# Designing a minibinder for a DUF2508 family protein

The target is a DUF2508 family protein from Clostridiaceae.

Target sequence: MRGQQSFSNKEKNMSIIYNISNLLKRVKPDMKNNDFEYEEEMKNLKQAHKEWTQAEIYFESVKDDELIDHAIYNLEAAKKKYFYLLNRVREKIEKEKA

Starting binder sequence: NEEEAEKESKKLLKEFLKFMKQVKELLDLMPSLSKENMLEVLKFIEEEQQKFVEVIKEYRKIRKKFRKKKKKKKKKKKQ

Structure prediction before any mutation:
């Protein structure tokens, strides 16, 4: 049994960063993709990404105990909206590829 | 201890922001990708972001526990 949880958490964070770097190196622009039909969905997704990021920063900055519940509510709503929009884009692309 | 938990929370936020910046770069690249590569990027983003969510969730529980103790101490001092 490998029960090194605190040590494991640090390695997981570093692994995530390296995995994105590898993906960026493998994924090359396709100049043929001149009809990007997901502009509105991507705009909404990018806005939700920004809102989730800002909600996480806000939660970490909150010092007033009376605002903590509001900060958590805002954060959970932003996160849920983001993952919903991410899934919507993926599903739309999957339908059109088939 | 509270000091170490707060230190780890700030460190975790820093890592999260760095990760979210990289996700934004991937999202910006999406219009120039083949549909196959778009799906690969979206799947990768979803999986990696969920891993961060779980780690943050655990640290949030620890932080909430310390806030409860702090409130209890503050009430005692006011009496």
């Amino acid at each position: 049994m490998r029960g090194q949880q605190s040590f494991s958490n640090k390695e997981k964070n570093m692994s995530i960063i390296y995995n994105i770097s590898n993906l960026l190196k493998r994924v090359k622009p396709d100049m043929k993709n001149n009809d990007f039909e997901y502009e509105e969905e991507m705009k909404n997704l990018k806005q939700a990404h920004k809102e989730w990021t800002q909600a996480e920063i806000y939660f970490e900055s909150v010092k007033d105990d009376e605002l903590i519940d509001h900060a958590i509510y805002n954060l959970e709503a932003a996160k849920k909206k983001y993952f919903y929009l991410l899934n919507r884009v993926r599903e739309k692309i999957e339908k059109e590829k088939a | 201890n509270e000091e170490e938990a707060e230190k780890e929370s700030k460190k975790l936020l820093k890592e999260f922001l760095k990760f979210m910046k990289q996700v934004k770069e991937l999202l910006d690249l999406m219009p120039s990708l083949s549909k196959e590569n778009m799906l690969e990027v979206l799947k990768f983003i979803e999986e990696e972001q969920q891993k961060f969510v779980e780690v943050i969730k655990e640290y949030r529980k620890i932080r909430k526990k310390f806030r409860k103790k702090k409130k209890k101490k503050k009430k005692k001092k006011k009496q």

Every structure and effect described here is computed, not measured.

## Mutant 1: K43N and F44T

Is the K43N/F44T mutant a poorer binder than the starting design? No, it is predicted to be a better one.

On the binder's second helix, K43 has no stable partner, whereas N43 hydrogen-bonds to target R90. F44 lies against target N19, I20 and L23, while the smaller T44 keeps only L23. Removing a positive charge near an arginine may help, as may shedding bulk. Both substitutions carry forward into the incumbent, the best design so far.

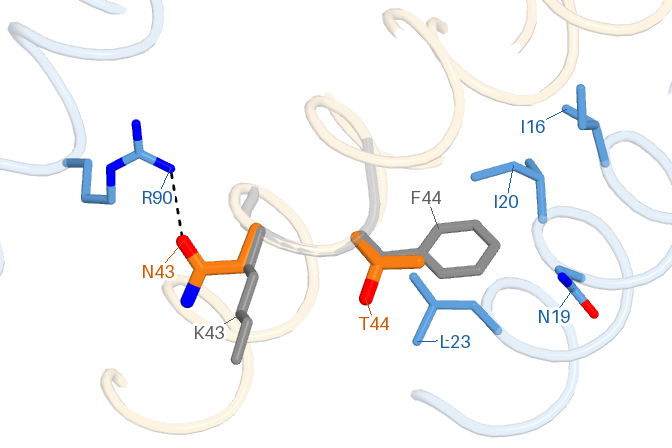
F44T and K43N near target N19, I20, L23 and R90, with old side chains gray, new ones orange and target residues blue. Each close-up shows one of several predicted models, with close polar atoms joined by dashes; the description keeps to bonds found in a majority of the models.

## Mutant 2: F16H and Q49S

Do F16H and Q49S tend to improve or spoil binding? They are predicted to do neither.

On the first helix, histidine preserves F16's contacts with target W52 and E56. On the second, serine still meets target W52 and F83 but loses Q49's hydrogen bond to Y82, which therefore seems dispensable. The incumbent stays.

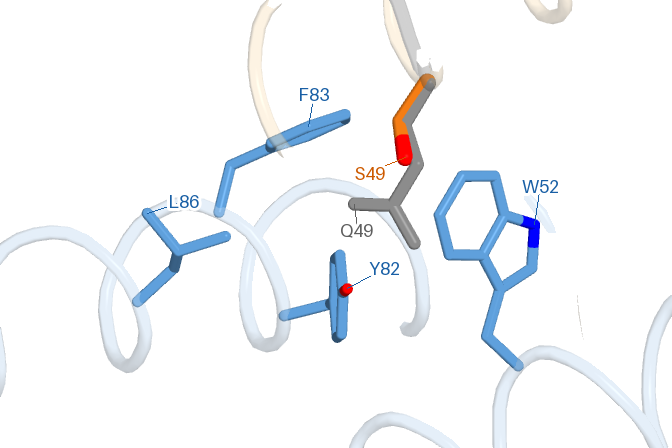
Q49S beside target W52, Y82 and F83.

## Mutant 3: S34A and M38Q

Do S34A and M38Q strengthen or weaken the complex? Neither, according to the prediction.

S34, in the binder's loop, only grazes the target, so alanine gives up little. Glutamine trades M38's packing against target F36, Y38 and I93 for a hydrogen bond to Y38, perhaps an even exchange. Neither substitution is kept.

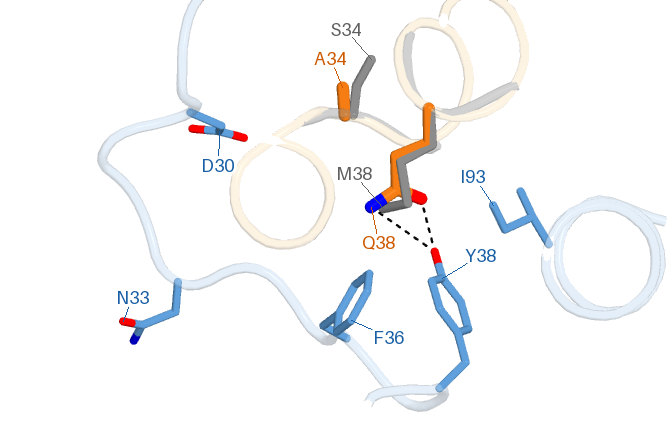
M38Q and S34A near target D30, F36, Y38 and I93.

## Mutant 4: T44F and R67Q

How does T44F with R67Q compare with the incumbent? It is predicted to underperform and is set aside.

Phenylalanine regains target N19 and I20, but the binder's first helix loses contacts with target S21 and L24. Late in the second helix, glutamine retains target I68 but drops R67's hydrogen bond to the V62 backbone. The ring may crowd the interface, though its effect is not isolated.

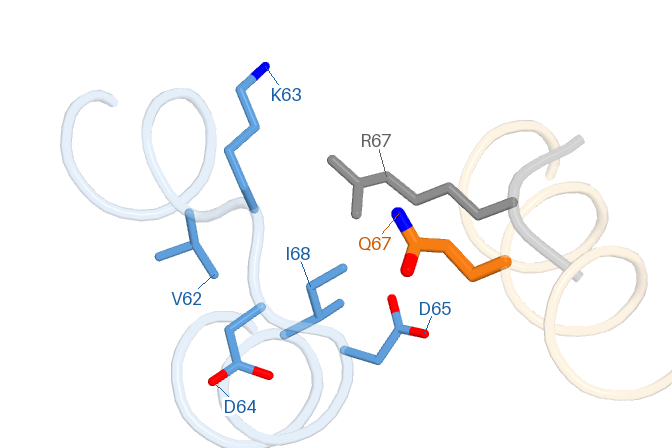
R67Q beside target V62 and I68.

## Mutant 5: F16L and L27I

Do F16L and L27I hurt or help? They hurt predicted binding.

L16 keeps target E56 but loses W52. On the first helix, I27 retains target L45, K46 and H49 but misses M42. Isoleucine branches close to the backbone and may fit this site less well than leucine, although either substitution could be responsible. The incumbent holds.

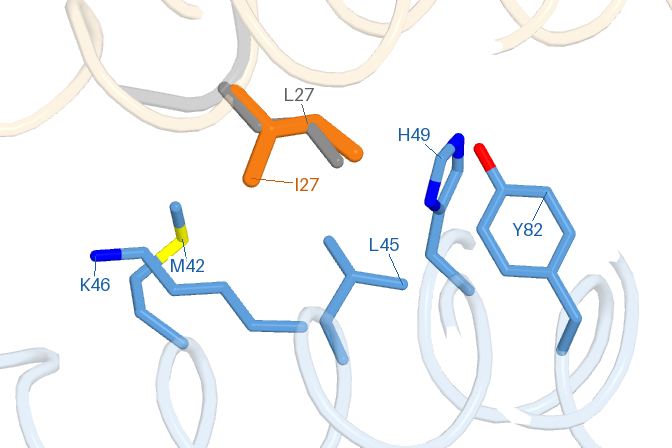
L27I among target M42, L45, K46 and H49.

## Mutant 6: F16S and V53A

With F16S and V53A introduced, is binding predicted to drop? Yes, it is.

Serine loses target W52 and only brushes E56. On the second helix, alanine keeps W52 but loses V53's contact with target K79. Shrinking two side chains around the same tryptophan plausibly leaves it poorly covered. The pair is dropped.

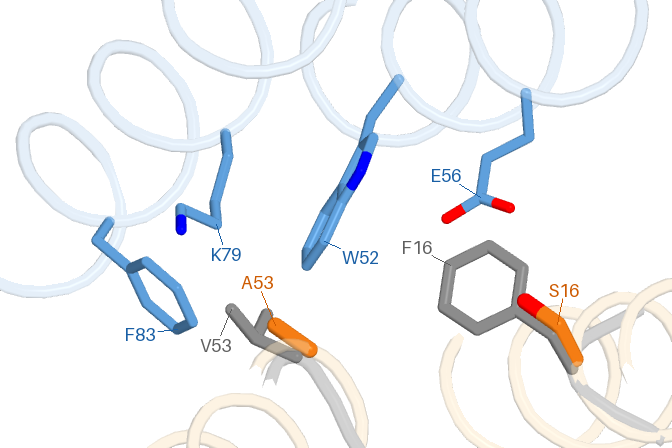
V53A and F16S around target W52, E56 and K79.

## Mutant 7: F16Y and L29V

Is the F16Y/L29V mutant a poorer binder than the incumbent? Yes, it is predicted to be poorer.

Tyrosine touches target E56 but not W52, and binder L13 loses target E56 and I57. Valine gives up only L29's faint contacts with target L24 and V27. The added hydroxyl may unsettle nearby packing. Neither change carries forward.

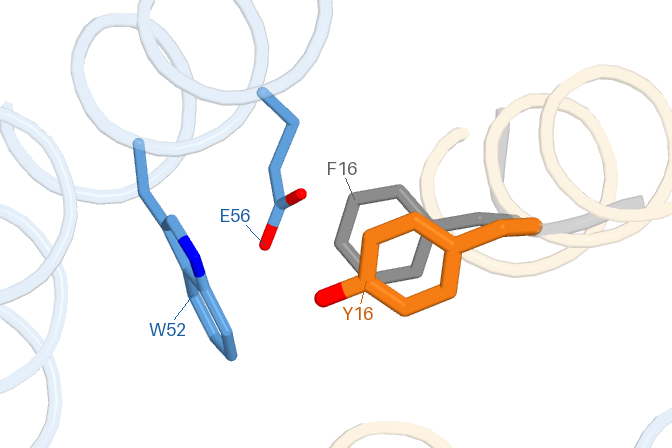
F16Y beside target W52 and E56.

## Mutant 8: E25K and R67N

Would E25K and R67N improve or spoil binding? The prediction shows no real shift, so the incumbent stays.

Position 25 rests against target L24 with either charge. Asparagine loses both of R67's partners, target V62 and I68. That this is tolerated points toward T44F as the likelier cause of the decline in mutant 4.

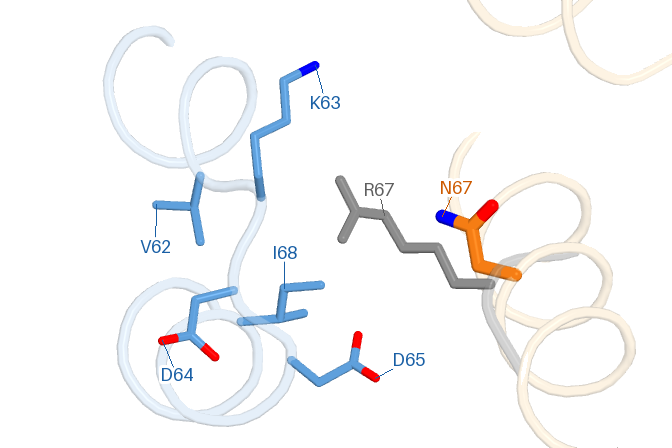
R67N near target V62 and I68.

## Mutant 9: V23A and L27Q

Do V23A and L27Q strengthen or weaken the complex? They are predicted to weaken it.

Alanine scarcely reaches target H49, which V23 rests against. Glutamine hydrogen-bonds to target Y82 but abandons L27's packing with M42, L45, K46 and H49. One polar bond probably cannot repay so much lost nonpolar contact. The pair is discarded.

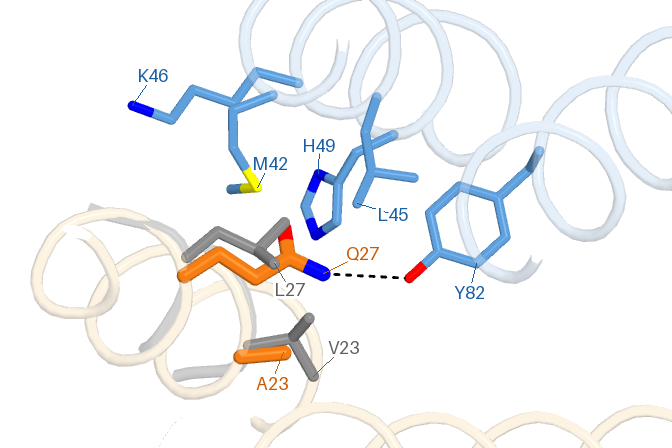
L27Q and V23A near target M42, L45, K46, H49 and Y82.

## Mutant 10: T44S and R67K

How does T44S with R67K measure up? It is predicted to match the incumbent, which remains.

Serine only skims target I20 and L23, so T44's firmer contact with L23 appears unnecessary. Lysine, also long and positive, reproduces R67's contacts with target I68 and the V62 backbone.

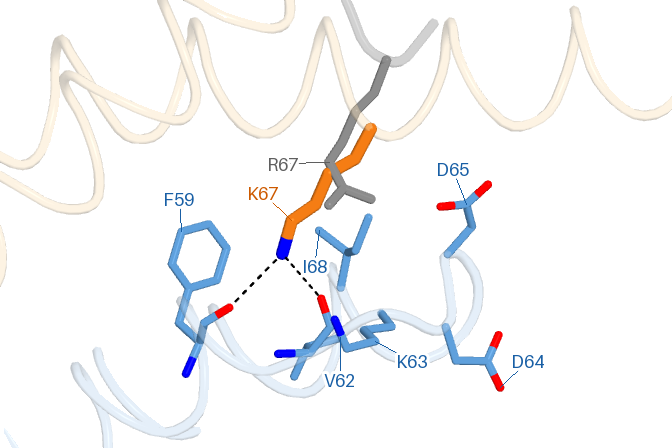
R67K beside target V62 and I68.

## Mutant 11: F16I and Q22S

Do F16I and Q22S hurt or help? Neither, as modelled, and they are not kept.

On the first helix, serine retains Q22's contact with target I20 but not S21. I16 holds target E56 and loses W52, just as leucine and tyrosine do. Losing W52 therefore cannot alone explain those earlier declines, and the contacts leave the difference unresolved.

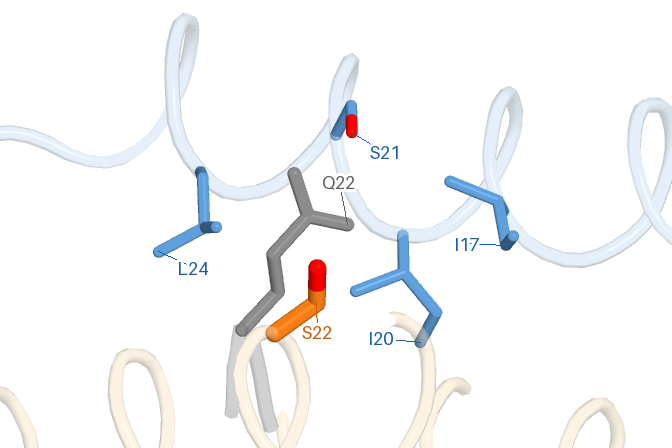
Q22S near target I20 and S21.

## Mutant 12: L12M and E40I

Suppose L12M and E40I are introduced: is binding predicted to drop? No, it is predicted to stay level.

L12 hardly meets target N13, and methionine finds no lasting partner. Isoleucine removes E40's salt bridge to target R26 and most of its contact with L23, suggesting that this charge pair contributes little. The incumbent is unchanged.

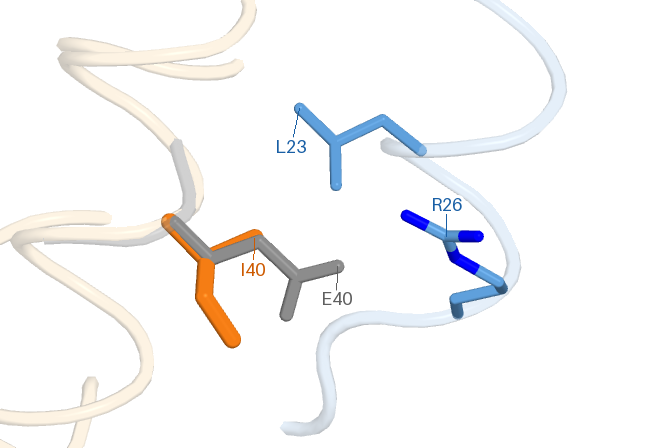
E40I beside target L23 and R26.

## Mutant 13: M20Q and Q22I

Is the M20Q/Q22I mutant a poorer binder than the incumbent? No, it is predicted to bind better.

Glutamine keeps M20's packing on target H49 and W52 and its backbone hydrogen bond with H49, while adding hydrogen bonds to H49 and T53. Isoleucine keeps target I20 and S21 and also reaches L24. Each seems suited to its surroundings, an amide among polar groups and a hydrocarbon among nonpolar ones, though their contributions cannot be separated. This mutant becomes the incumbent.

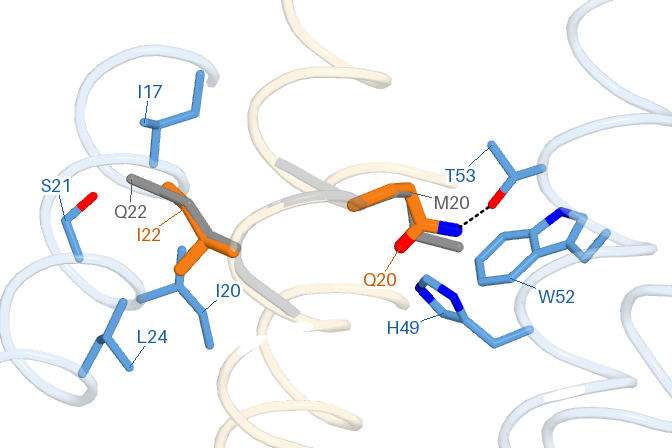
M20Q and Q22I with target I20, S21, L24, H49, W52 and T53.

## Mutant 14: L27F and Q49S

Do L27F and Q49S tend to improve or spoil binding? They are expected to do neither.

In the new incumbent, L27 touches target M42, K46 and H49, and phenylalanine adds L45 and Y82. Serine again forfeits Q49's hydrogen bond to Y82. The site evidently has room for a ring, but the pair is not adopted.

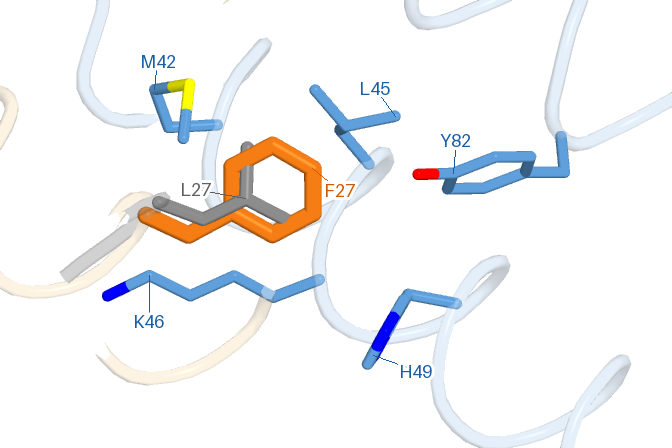
L27F among target M42, L45, K46, H49 and Y82.

## Mutant 15: L27F and S32K

Do L27F and S32K strengthen or weaken the complex? Its predicted strength is about the same, so the incumbent stands.

F27 makes the same broader contacts, while binder Q20 loses its backbone hydrogen bond with target H49. At the end of the first helix, K32 retains S32's contact with target P29 and its bond to D30. That bond joins two backbones, which probably explains why it survives.

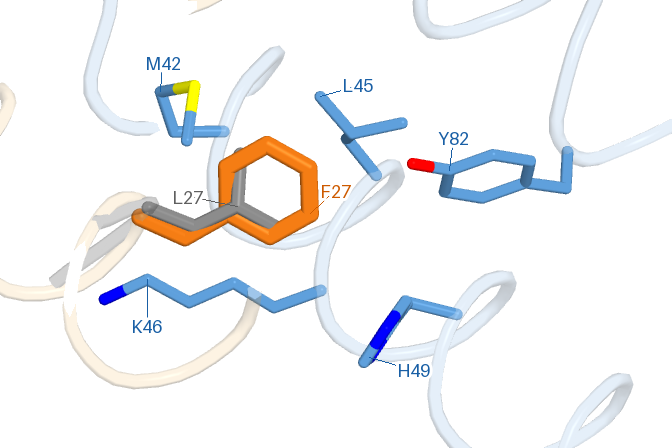
L27F near target M42, L45, H49 and Y82.

## Mutant 16: L27Y and Q50S

How does L27Y with Q50S compare with the incumbent? It is predicted to match it and is not retained.

Tyrosine packs like phenylalanine and also hydrogen-bonds to target Y82, but Q20's backbone bond is again lost. Serine nearly gives up Q50's contact with target F83. Gains and losses may cancel.

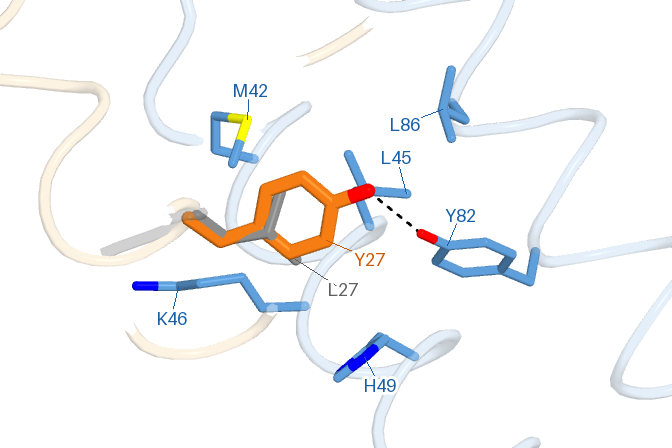
L27Y beside target M42, L45, H49 and Y82.

## Mutant 17: L29G and E46R

Do L29G and E46R hurt or help? Predicted binding holds steady, and the incumbent remains.

Glycine removes only glancing contacts with target L24, V27 and P29. Arginine replaces E46's salt bridge to target R90 with a like-charge encounter, yet packs against F83, L86 and R90 and hydrogen-bonds to N87. These contacts may offset the repulsion.

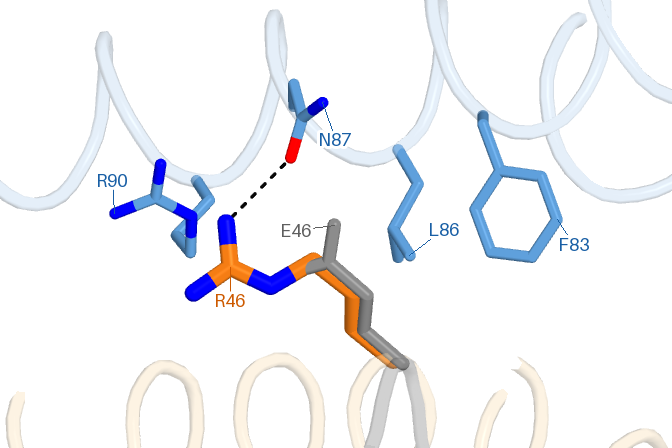
E46R near target F83, L86, N87 and R90.

## Mutant 18: F19Y and V55R

With F19Y and V55R in place, is binding predicted to drop? Yes, and neither is kept.

Y19 retains target I16 and I20 but brings a hydroxyl to a nonpolar patch. On the second helix, arginine swaps V55's contact with target K12 for a hydrogen bond to N13, which binder F52 no longer touches. The hydroxyl or the positive charge near K12 could be costly, but the contacts do not settle which.

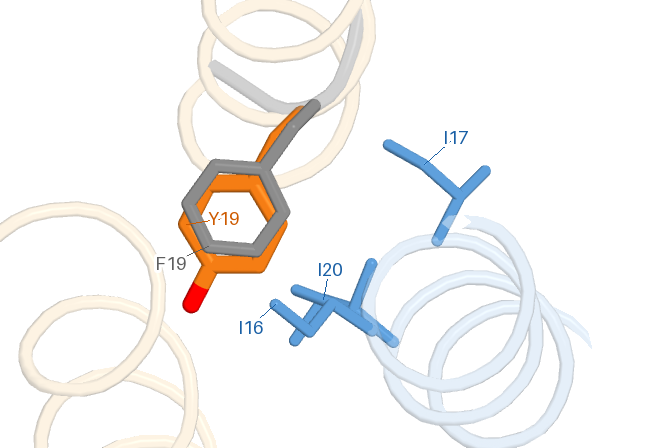
F19Y against target I16 and I20.

## What this target wants from a binder

The best design overall is mutant 13, which carries M20Q, Q22I, K43N and F44T. It has a confidently modelled interface and is predicted to bind better than the starting design.

Final binder sequence: NEEEAEKESKKLLKEFLKFQKIVKELLDLMPSLSKENMLEVLNTIEEEQQKFVEVIKEYRKIRKKFRKKKKKKKKKKKQ

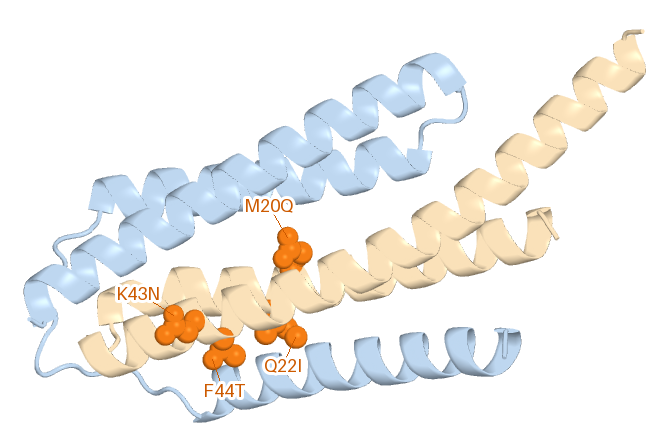
The final complex, with the target pale blue, the binder pale orange and side chains that differ from the start as orange spheres.

Because substitutions come in pairs, preferences at single positions remain inferences. The predictions favor nonpolar binder residues at 19, 22 and 26 against the target's I16, I20, L23 and L24 surface, and leucine or an aromatic ring at 27 against target M42, K46 and H49. Binder F16, Q20, Q49 and V53 surround target W52, while L39 and L42, both untested, lie along the helix bearing target R90.

They also favor glutamine at 20 to bond with target H49 and T53, asparagine at 43 facing target R90, and a small residue at 44. Binder positions 25, 29, 32, 40, 46 and 67 appear tolerant.

The predictions argue against restoring bulk at 44, shrinking 16 and 53 together, or stripping nonpolar packing from 23 and 27. Leucine or tyrosine at 16, isoleucine at 27, and Y19 with R55 also merit caution. New hydrogen bonds look most useful when the existing packing survives.